# Nanobody substitutions against a putative ABC transporter ATP-binding protein

The target is a putative ABC transporter ATP-binding protein from Bacteroidota.

Target sequence: MLLKIHNATLGYPQKEVLKNVSLELHTDKTTCILGKNGAGKTTLFKSVLGILPLLKGTISLDGKNIGEWNRRQFARAVAYVPQARSLPFPFTVFDVVLFGRTAHLSVFSSPRKKDRMIAEECLEKLQITYLKDRVFTQLSGGEQQMVIVARALAQQPSFLIMDEPTSSLDFGNQLKIINQVNKLKNDSLGILMATHSPDHAFMCEADVAVIHNGMIWKQGDSKEVITEEVLKDIYDVNVKICTASAESSRKICLPVLD

Starting nanobody, numbered sequentially rather than by an antibody scheme: QLQLVESGGGLVQAGGSLRLSCTASGVAWVMGWFRQGPGKEREFVASIILLEGKLYYVDSVKGRFTISRDNAKNTLYLQMNSLKSEDTAVYYCAAATNLLFLEFDHWGKGTRVTVSS

Here is the predicted structure of the unmutated complex.
């Protein structure tokens, strides 16, 4: 499937956040959004989800404007993993994952056996079945994040939007998320991931779009877009970009400390 | 737009009972009760998940409070028994109609419960 943003202006009537945005998302590809906090990454995601109306331009899914889609059909196609913050839901992990099935249910319907099976399968896919009966709010941040990914998968989407899914996680949990992103890409899922980590974009072998000065400044293959000069311009930091080893073409980003 | 209207609050002696009602203008995936005591932050009391009919309670009210729903009247209830002075608060009905952000996105204006000694 193809989700296409064409010459869009994003934001609110009194505050344009991003201008002239053009971006294509394909199933089986990962696209990373880089940019400073407050650059407009969340505004982009709300627009793609159909929550925030465009000021100008279009968003289409397989050539059909998202405003012309049946709202429930579009909601099934695009899932969202929000940026982690305090969300005190006192529900079990299984209940949270089962919430991903609401796009497939009418408001008065109870979940069927199929919906419970899908939720269970999503827990198994992410190797978190041992958390099933735990209270979500009592989990670590890494555990909570994996549960939210499982909830998004239970929706059975074609596209997954992830808003800084590795932020505030320790190194081990960040790697678990990145490994899952790569596995999900191989299952014909299209992934749009906001991250501030150039290394995570390299690890995903992602296409990259850089948000800078209210626009998509550069986009393309991560190895070509993420340069020492680009990182200086968007983050005001000095880095060295190297290969991970003599046997790998994967790039890494090394800070240059004062 | 989902609207939530609470009723049934009042003054009651410790050990007594009250039944709160919340009438909803529509349906939500999760409904619940929160409370805010004098000088305190709003806290979770009880919820019902419509998907499976599961009930959740904060530990301090387990065994004393019962949440229930009448689907025909689209009304959420909170039966409060064995009331204590600590239960004095404004009680709010809440609903989650959109689970993208895992939050209760609709709130009533509240009904006051005062438990006297």
């Amino acid at each position: 499937m193809l989700l296409k943003i064409h010459n869009a202006t994003l934001g609110y009537p009194q505050k344009e956040v991003l201008k002239n945005v053009s971006l294509e998302l394909h199933t089986d590809k990962t696209t990373c959004i880089l940019g400073k906090n407050g650059a407009g990454k969340t505004t982009l995601f709300k627009s793609v989800l159909g929550i925030l109306p465009l000021l100008k331009g279009t968003i289409s899914l397989d050539g059909k404007n998202i405003g012309e889609w049946n709202r429930r059909q579009f909601a099934r196609a695009v899932a969202y993993v929000p940026q982690a913050r305090s969300l005190p839901f006192p529900f079990t992990v299984f209940d949270v994952v089962l919430f991903g099935r609401t796009a497939h249910l009418s408001v008065f319907s109870s979940p069927r056996k199929k919906d419970r099976m899908i939720a269970e399968e999503c827990l198994e896919k992410l190797q978190i079945t041992y958390l099933k009966d735990r209270v979500f709010t009592q989990l670590s941040g890494g555990e909570q994040q994996m549960v939210i990914v499982a909830r998004a998968l239970a929706q059975q989407p074609s596209f997954l939007i992830m808003d800084e899914p590795t932020s505030s996680l320790d190194f081990g949990n960040q790697l678990k998320i990145i490994n899952q992103v790569n596995k999900l890409k191989n299952d014909s899922l299209g992934i749009l991931m906001a991250t501030h980590s150039p290394d995570h974009a390299f690890m995903c072998e992602a296409d990259v779009a850089v948000i800078h000065n209210g626009m998509i400044w550069k986009q393309g293959d991560s190895k070509e877009v993420i340069t020492e000069e680009v990182l200086k311009d968007i983050y005001d930091v000095n880095v060295k970009i190297c290969t991970a080893s003599a046997e790998s073409s994967r790039k890494i980003c090394l800070p240059v400390l004062d | 737009q989902l609207q939530l209207v609470e009723s049934g609050g009042g003054l009651v002696q410790a050990g007594g009972s009250l039944r709160l009602s919340c009438t909803a203008s529509g349906v939500a995936w999760v409904m619940g009760w929160f409370r805010q005591g004098p000088g305190k932050e709003r806290e979770f009391v009880a919820s019902i998940i419509l998907l499976e009919g599961k009930l959740y309670y904060v530990d301090s009210v387990k065994g004393r409070f019962t949440i229930s729903r009448d689907n025909a009247k689209n009304t959420l209830y909170l039966q409060m028994n064995s009331l204590k002075s600590e239960d004095t608060a404004v009680y709010y009905c809440a609903a989650a109609t959109n689970l993208l952000f895992l939050e209760f996105d609709h709130w009533g204006k509240g009904t006051r419960v005062t438990v006297s000694s």

All structures and binding outcomes here are computational estimates, and none has been measured.

## 1. What does L51V do to the starting nanobody?

L51V is predicted to boost binding. The binder's leucine lies against target L98, F99, T102 and P111, whereas valine sits by S109 and S110 and makes a backbone hydrogen bond to S110. Binder E52 also loses touch with target L98. Leucine's hydrophobic bulk seems unnecessary, and shedding it may let the backbone settle against the target's serine loop. This candidate becomes the running best.

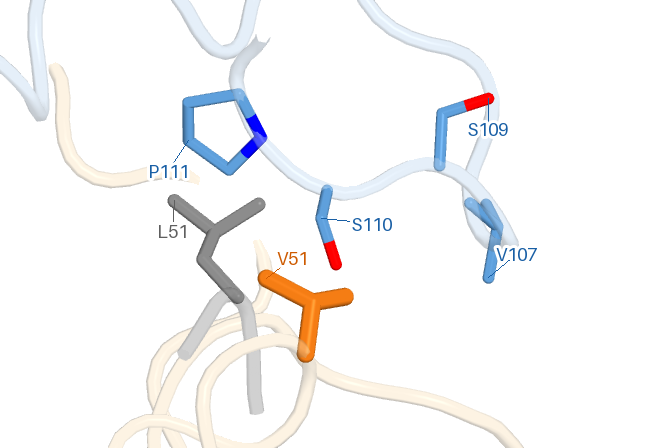
L51V near target V107, S109, S110 and P111, with the old binder laid onto the new pose, the old side chain gray, the new one orange and target residues blue. Dashes in these pictures mark polar contacts in a single prediction; a bond that most other predictions lack is treated as absent in the text.

## 2. Does the hydroxyl added by F104Y matter?

With F104Y, predicted affinity increases. Phenylalanine contacts only target F89, while tyrosine keeps that contact, reaches P88 and hydrogen-bonds to its backbone. Elsewhere, binder V30, S47 and L99 gain contacts with target F99, F91 and F89, respectively. The hydroxyl probably anchors the ring to an exposed backbone group without sacrificing aromatic packing. F104Y joins L51V in the running best.

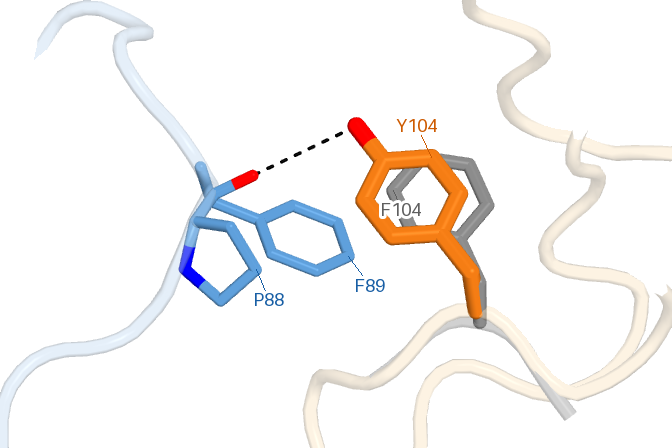
F104Y beside target P88 and F89.

## 3. What happens when E103R reverses a charge?

E103R makes the modelled interaction weaker. Both side chains only graze target F89, and binder V30 loses its contact with target F99. In the starting complex, E103 forms a salt bridge with target R85, so a negative charge may be useful here even when that pair is not closely engaged. The running best keeps E103.

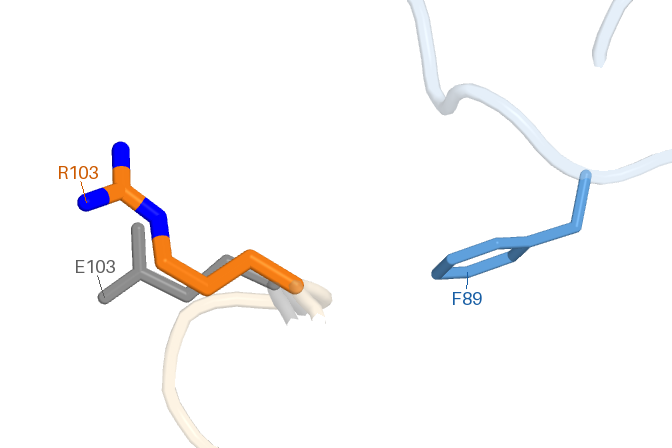
E103R with target F89.

## 4. How does K54R, a swap between positive residues, fare?

The predicted effect of K54R is strongly negative. Arginine rests against target D95 and forms a salt bridge with it, just as lysine does. The differences lie elsewhere: binder F101 gains target K46, but binder V30, S47 and L99 part from target F99, F91 and F89. Accommodating the larger guanidinium group may shift the nanobody away from this aromatic patch. K54 stays.

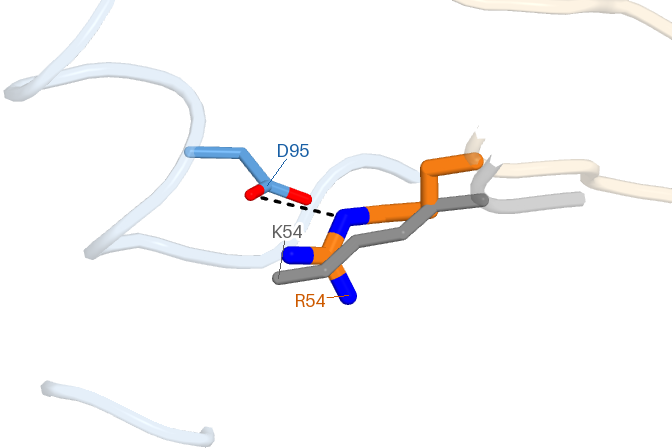
K54R next to target D95.

## 5. What follows when W29L replaces a ring with a branched chain?

W29L is predicted to diminish binding. The binder's tryptophan leans on target T102 and L105, while leucine finds no lasting partner. It probably lacks the reach and broad face that let an aromatic ring cover this surface. The substitution is dropped.

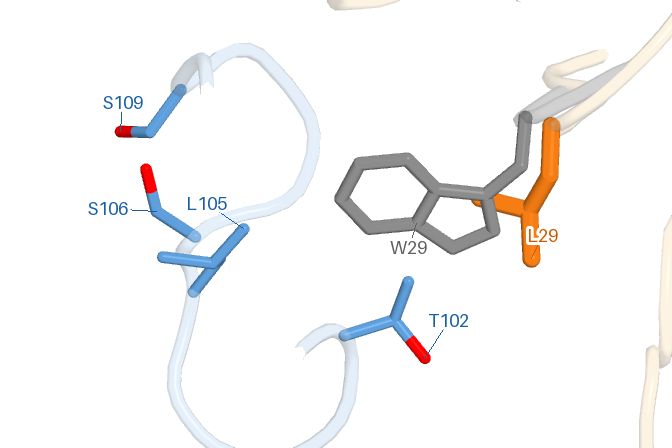
W29L with target T102, L105, S106 and S109.

## 6. What does the extra bulk of A28I do?

Predicted affinity decreases sharply with A28I. Neither residue holds a steady contact with the target, so direct contacts do not explain the result. Binder S47, V51 and L99 lose their packing against target F91, S110 and F89, while V51 and E52 pick up target P111 and L98. The branched side chain may distort its own loop and alter how the nanobody sits. A28 is retained.

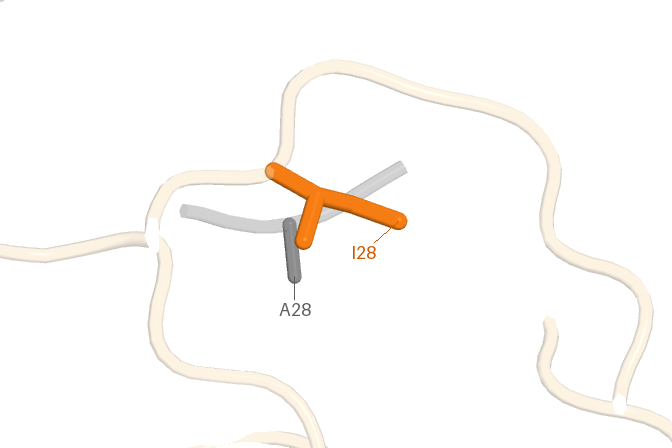
A28I, with no target residue close enough to be drawn.

## 7. Does moving a methyl branch with L99I change anything?

L99I is predicted to destabilize the complex greatly. The backbone hydrogen bond to target R151 survives, but the side chain leaves target F89 and F99 for A75 and A103. Binder L100 shifts from target Y80 to A75, and binder V51 loses its packing and hydrogen bond with target S110. Branching nearer the backbone apparently steers the residue toward alanines, which offer less surface than the aromatic rings. The running best keeps L99.

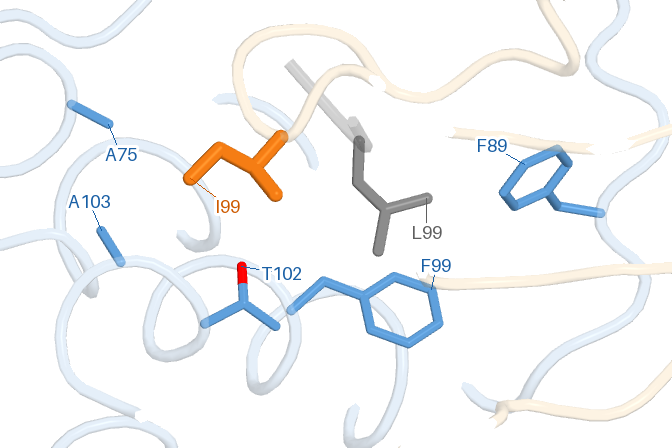
L99I among target A75, F89, F99, T102 and A103.

## 8. How does a different aromatic ring, in W29Y, compare?

W29Y leaves predicted affinity about the same. Tyrosine keeps the contact with target T102 and trades L105 for V107, while binder F101 gains target K46. Taken with W29L, this suggests that the site suits an aromatic ring without requiring tryptophan in particular. With no clear gain, W29 remains.

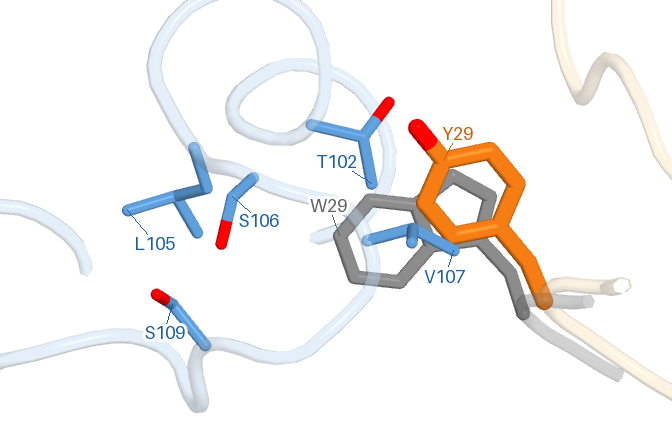
W29Y with target T102, L105, S106, V107 and S109.

## 9. What comes of placing a positive charge near target D95 with Y56R?

The modelled interaction gets much weaker with Y56R. Tyrosine lies against target P90 and F91 and hydrogen-bonds to D95 and the backbone of T92. The arginine variant cannot be placed reliably, so its contacts are unknown. Losing tyrosine's combination of ring and hydroxyl is a plausible but uncertain cause. The candidate is set aside.

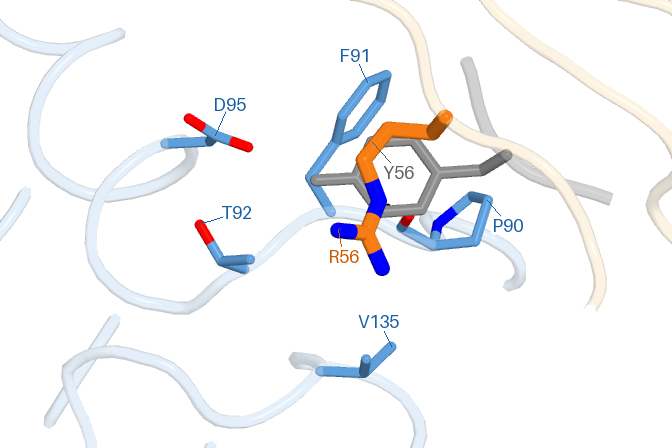
Y56R with target P90, F91, T92, D95 and V135.

## 10. What about a flexible, nonpolar side chain there, as in Y56M?

Y56M is predicted to diminish binding substantially. Methionine still touches target F91, but gives up P90 and the hydrogen bonds to T92 and D95. A new contact between binder L100 and target I51 does not appear to compensate. Hydrophobic character alone seems insufficient at this partly polar site, and Y56 stays.

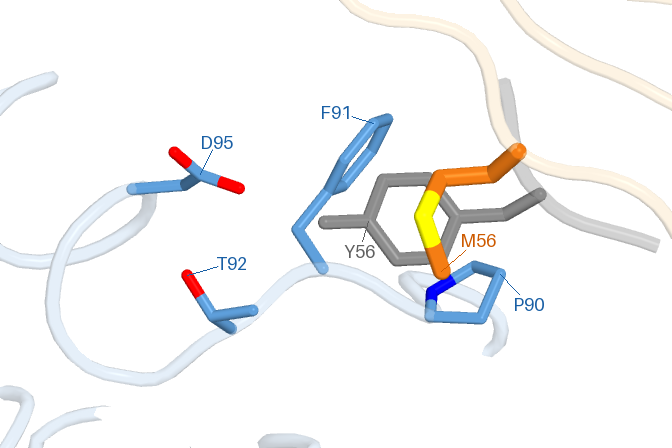
Y56M beside target P90, F91, T92 and D95.

## 11. How does removing a charge with E52N play out?

E52N has a large negative predicted effect. The binder's glutamate sits near the like charge of target D95, but it also forms a salt bridge with target R116. Asparagine removes both interactions and keeps only the contact with target P111, which binder V51 now touches too. The salt bridge is probably worth more than the repulsion costs. E52 is kept.

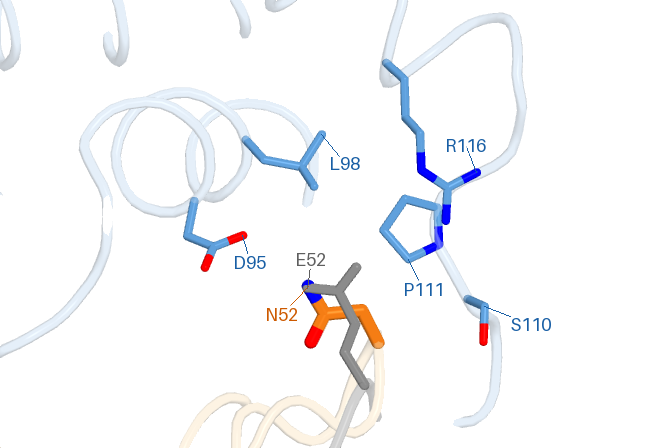
E52N among target D95, L98, S110, P111 and R116.

## 12. What is the effect of a small hydrophobic residue in E103V?

Predicted affinity decreases with E103V. Glutamate only brushes target F89, and valine makes no persistent contact, so packing explains little. Both valine and arginine remove the negative charge, which is consistent with a useful attraction between E103 and target R85. The running best is unchanged.

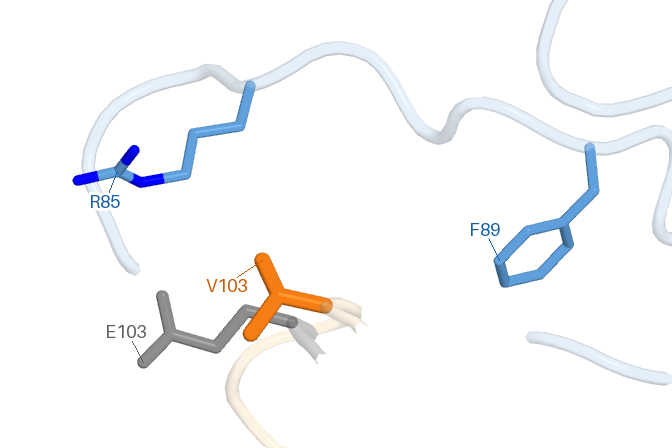
E103V with target R85 and F89.

## 13. Does the hydroxyl removed by Y56F matter?

Y56F is predicted to destabilize the complex markedly. The ring still meets target P90 and F91, but the hydrogen bonds to T92 and D95 disappear, as does binder V30's contact with target F99. Because the side chains differ only by the hydroxyl, this candidate points to that group as a key part of tyrosine's contribution. Y56 is retained.

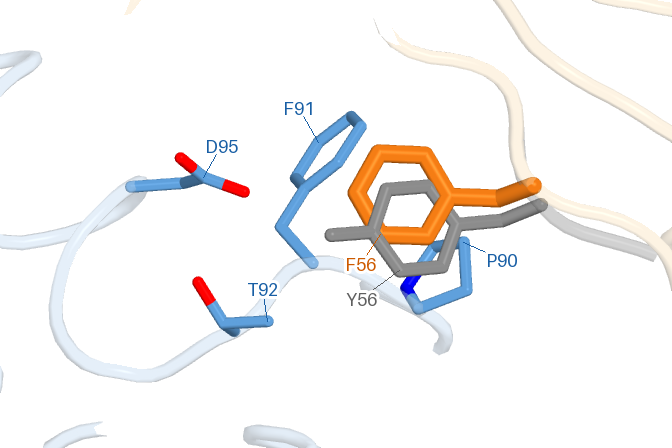
Y56F beside target P90, F91, T92 and D95.

## 14. What happens when V51N introduces a polar amide?

With V51N, the modelled interaction gets stronger. Asparagine preserves the backbone hydrogen bond to target S110, moves its packing from S110 to S109 and adds a hydrogen bond to the S109 backbone. Binder F101 also gains target K46. The amide likely suits this loop because it can pair with exposed backbone groups, which the side chains of leucine and valine cannot. V51N is carried forward.

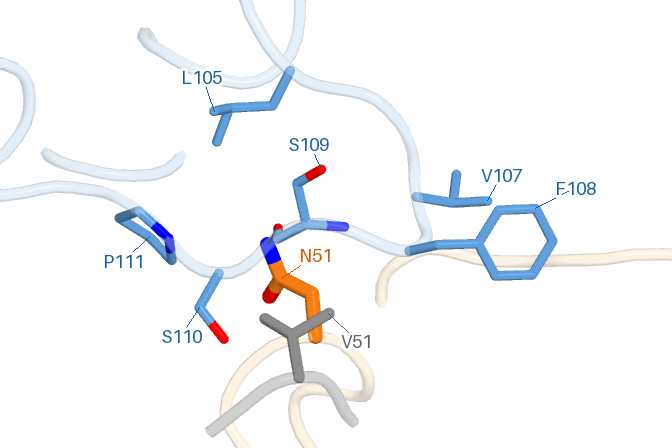
V51N with target L105, V107, F108, S109, S110 and P111.

## Which design comes out on top?

The overall best carries L51N/F104Y relative to the start. Its predicted binding is far stronger, and its interface is modelled with moderate confidence.

Final sequence: QLQLVESGGGLVQAGGSLRLSCTASGVAWVMGWFRQGPGKEREFVASIILNEGKLYYVDSVKGRFTISRDNAKNTLYLQMNSLKSEDTAVYYCAAATNLLFLEYDHWGKGTRVTVSS

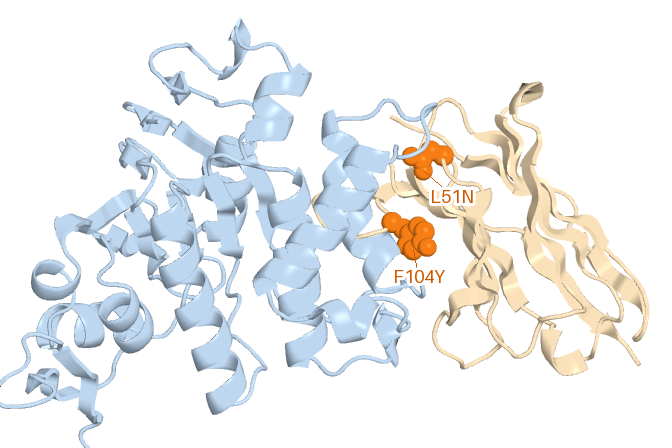
The whole final complex, with the target pale blue, the binder pale orange and the side chains changed by L51N/F104Y as orange spheres.

## What does this target want from a binder?

The predictions favor closely fitted hydrophobic cover for target F89, P90, F91 and F99, supplied by binder V30, F44, I49, Y56, L99 and Y104. Binder L100, F101 and L102 extend that cover toward target Y80, L87 and I148, while the backbones of L99 and L100 hydrogen-bond to target R151. An aromatic residue at binder position 29, either tryptophan or tyrosine, suits the surface around target T102.

Around this core, they favor polar groups with specific partners. Binder Y56 offers a hydroxyl to target D95, and binder N51 an amide to the backbone of target S109. Tyrosine is preferred at binder position 104, beside target P88, although its hydrogen bond is absent from the final model. Binder E52, K54 and E103 complement the charges of target R116, D95 and R85, respectively.

The predictions argue against added bulk at binder A28, leucine at position 29, and loss of the negative charge at E52 or E103. They also caution against treating similar residues as interchangeable, since K54R, Y56F and L99I each carry a large predicted cost.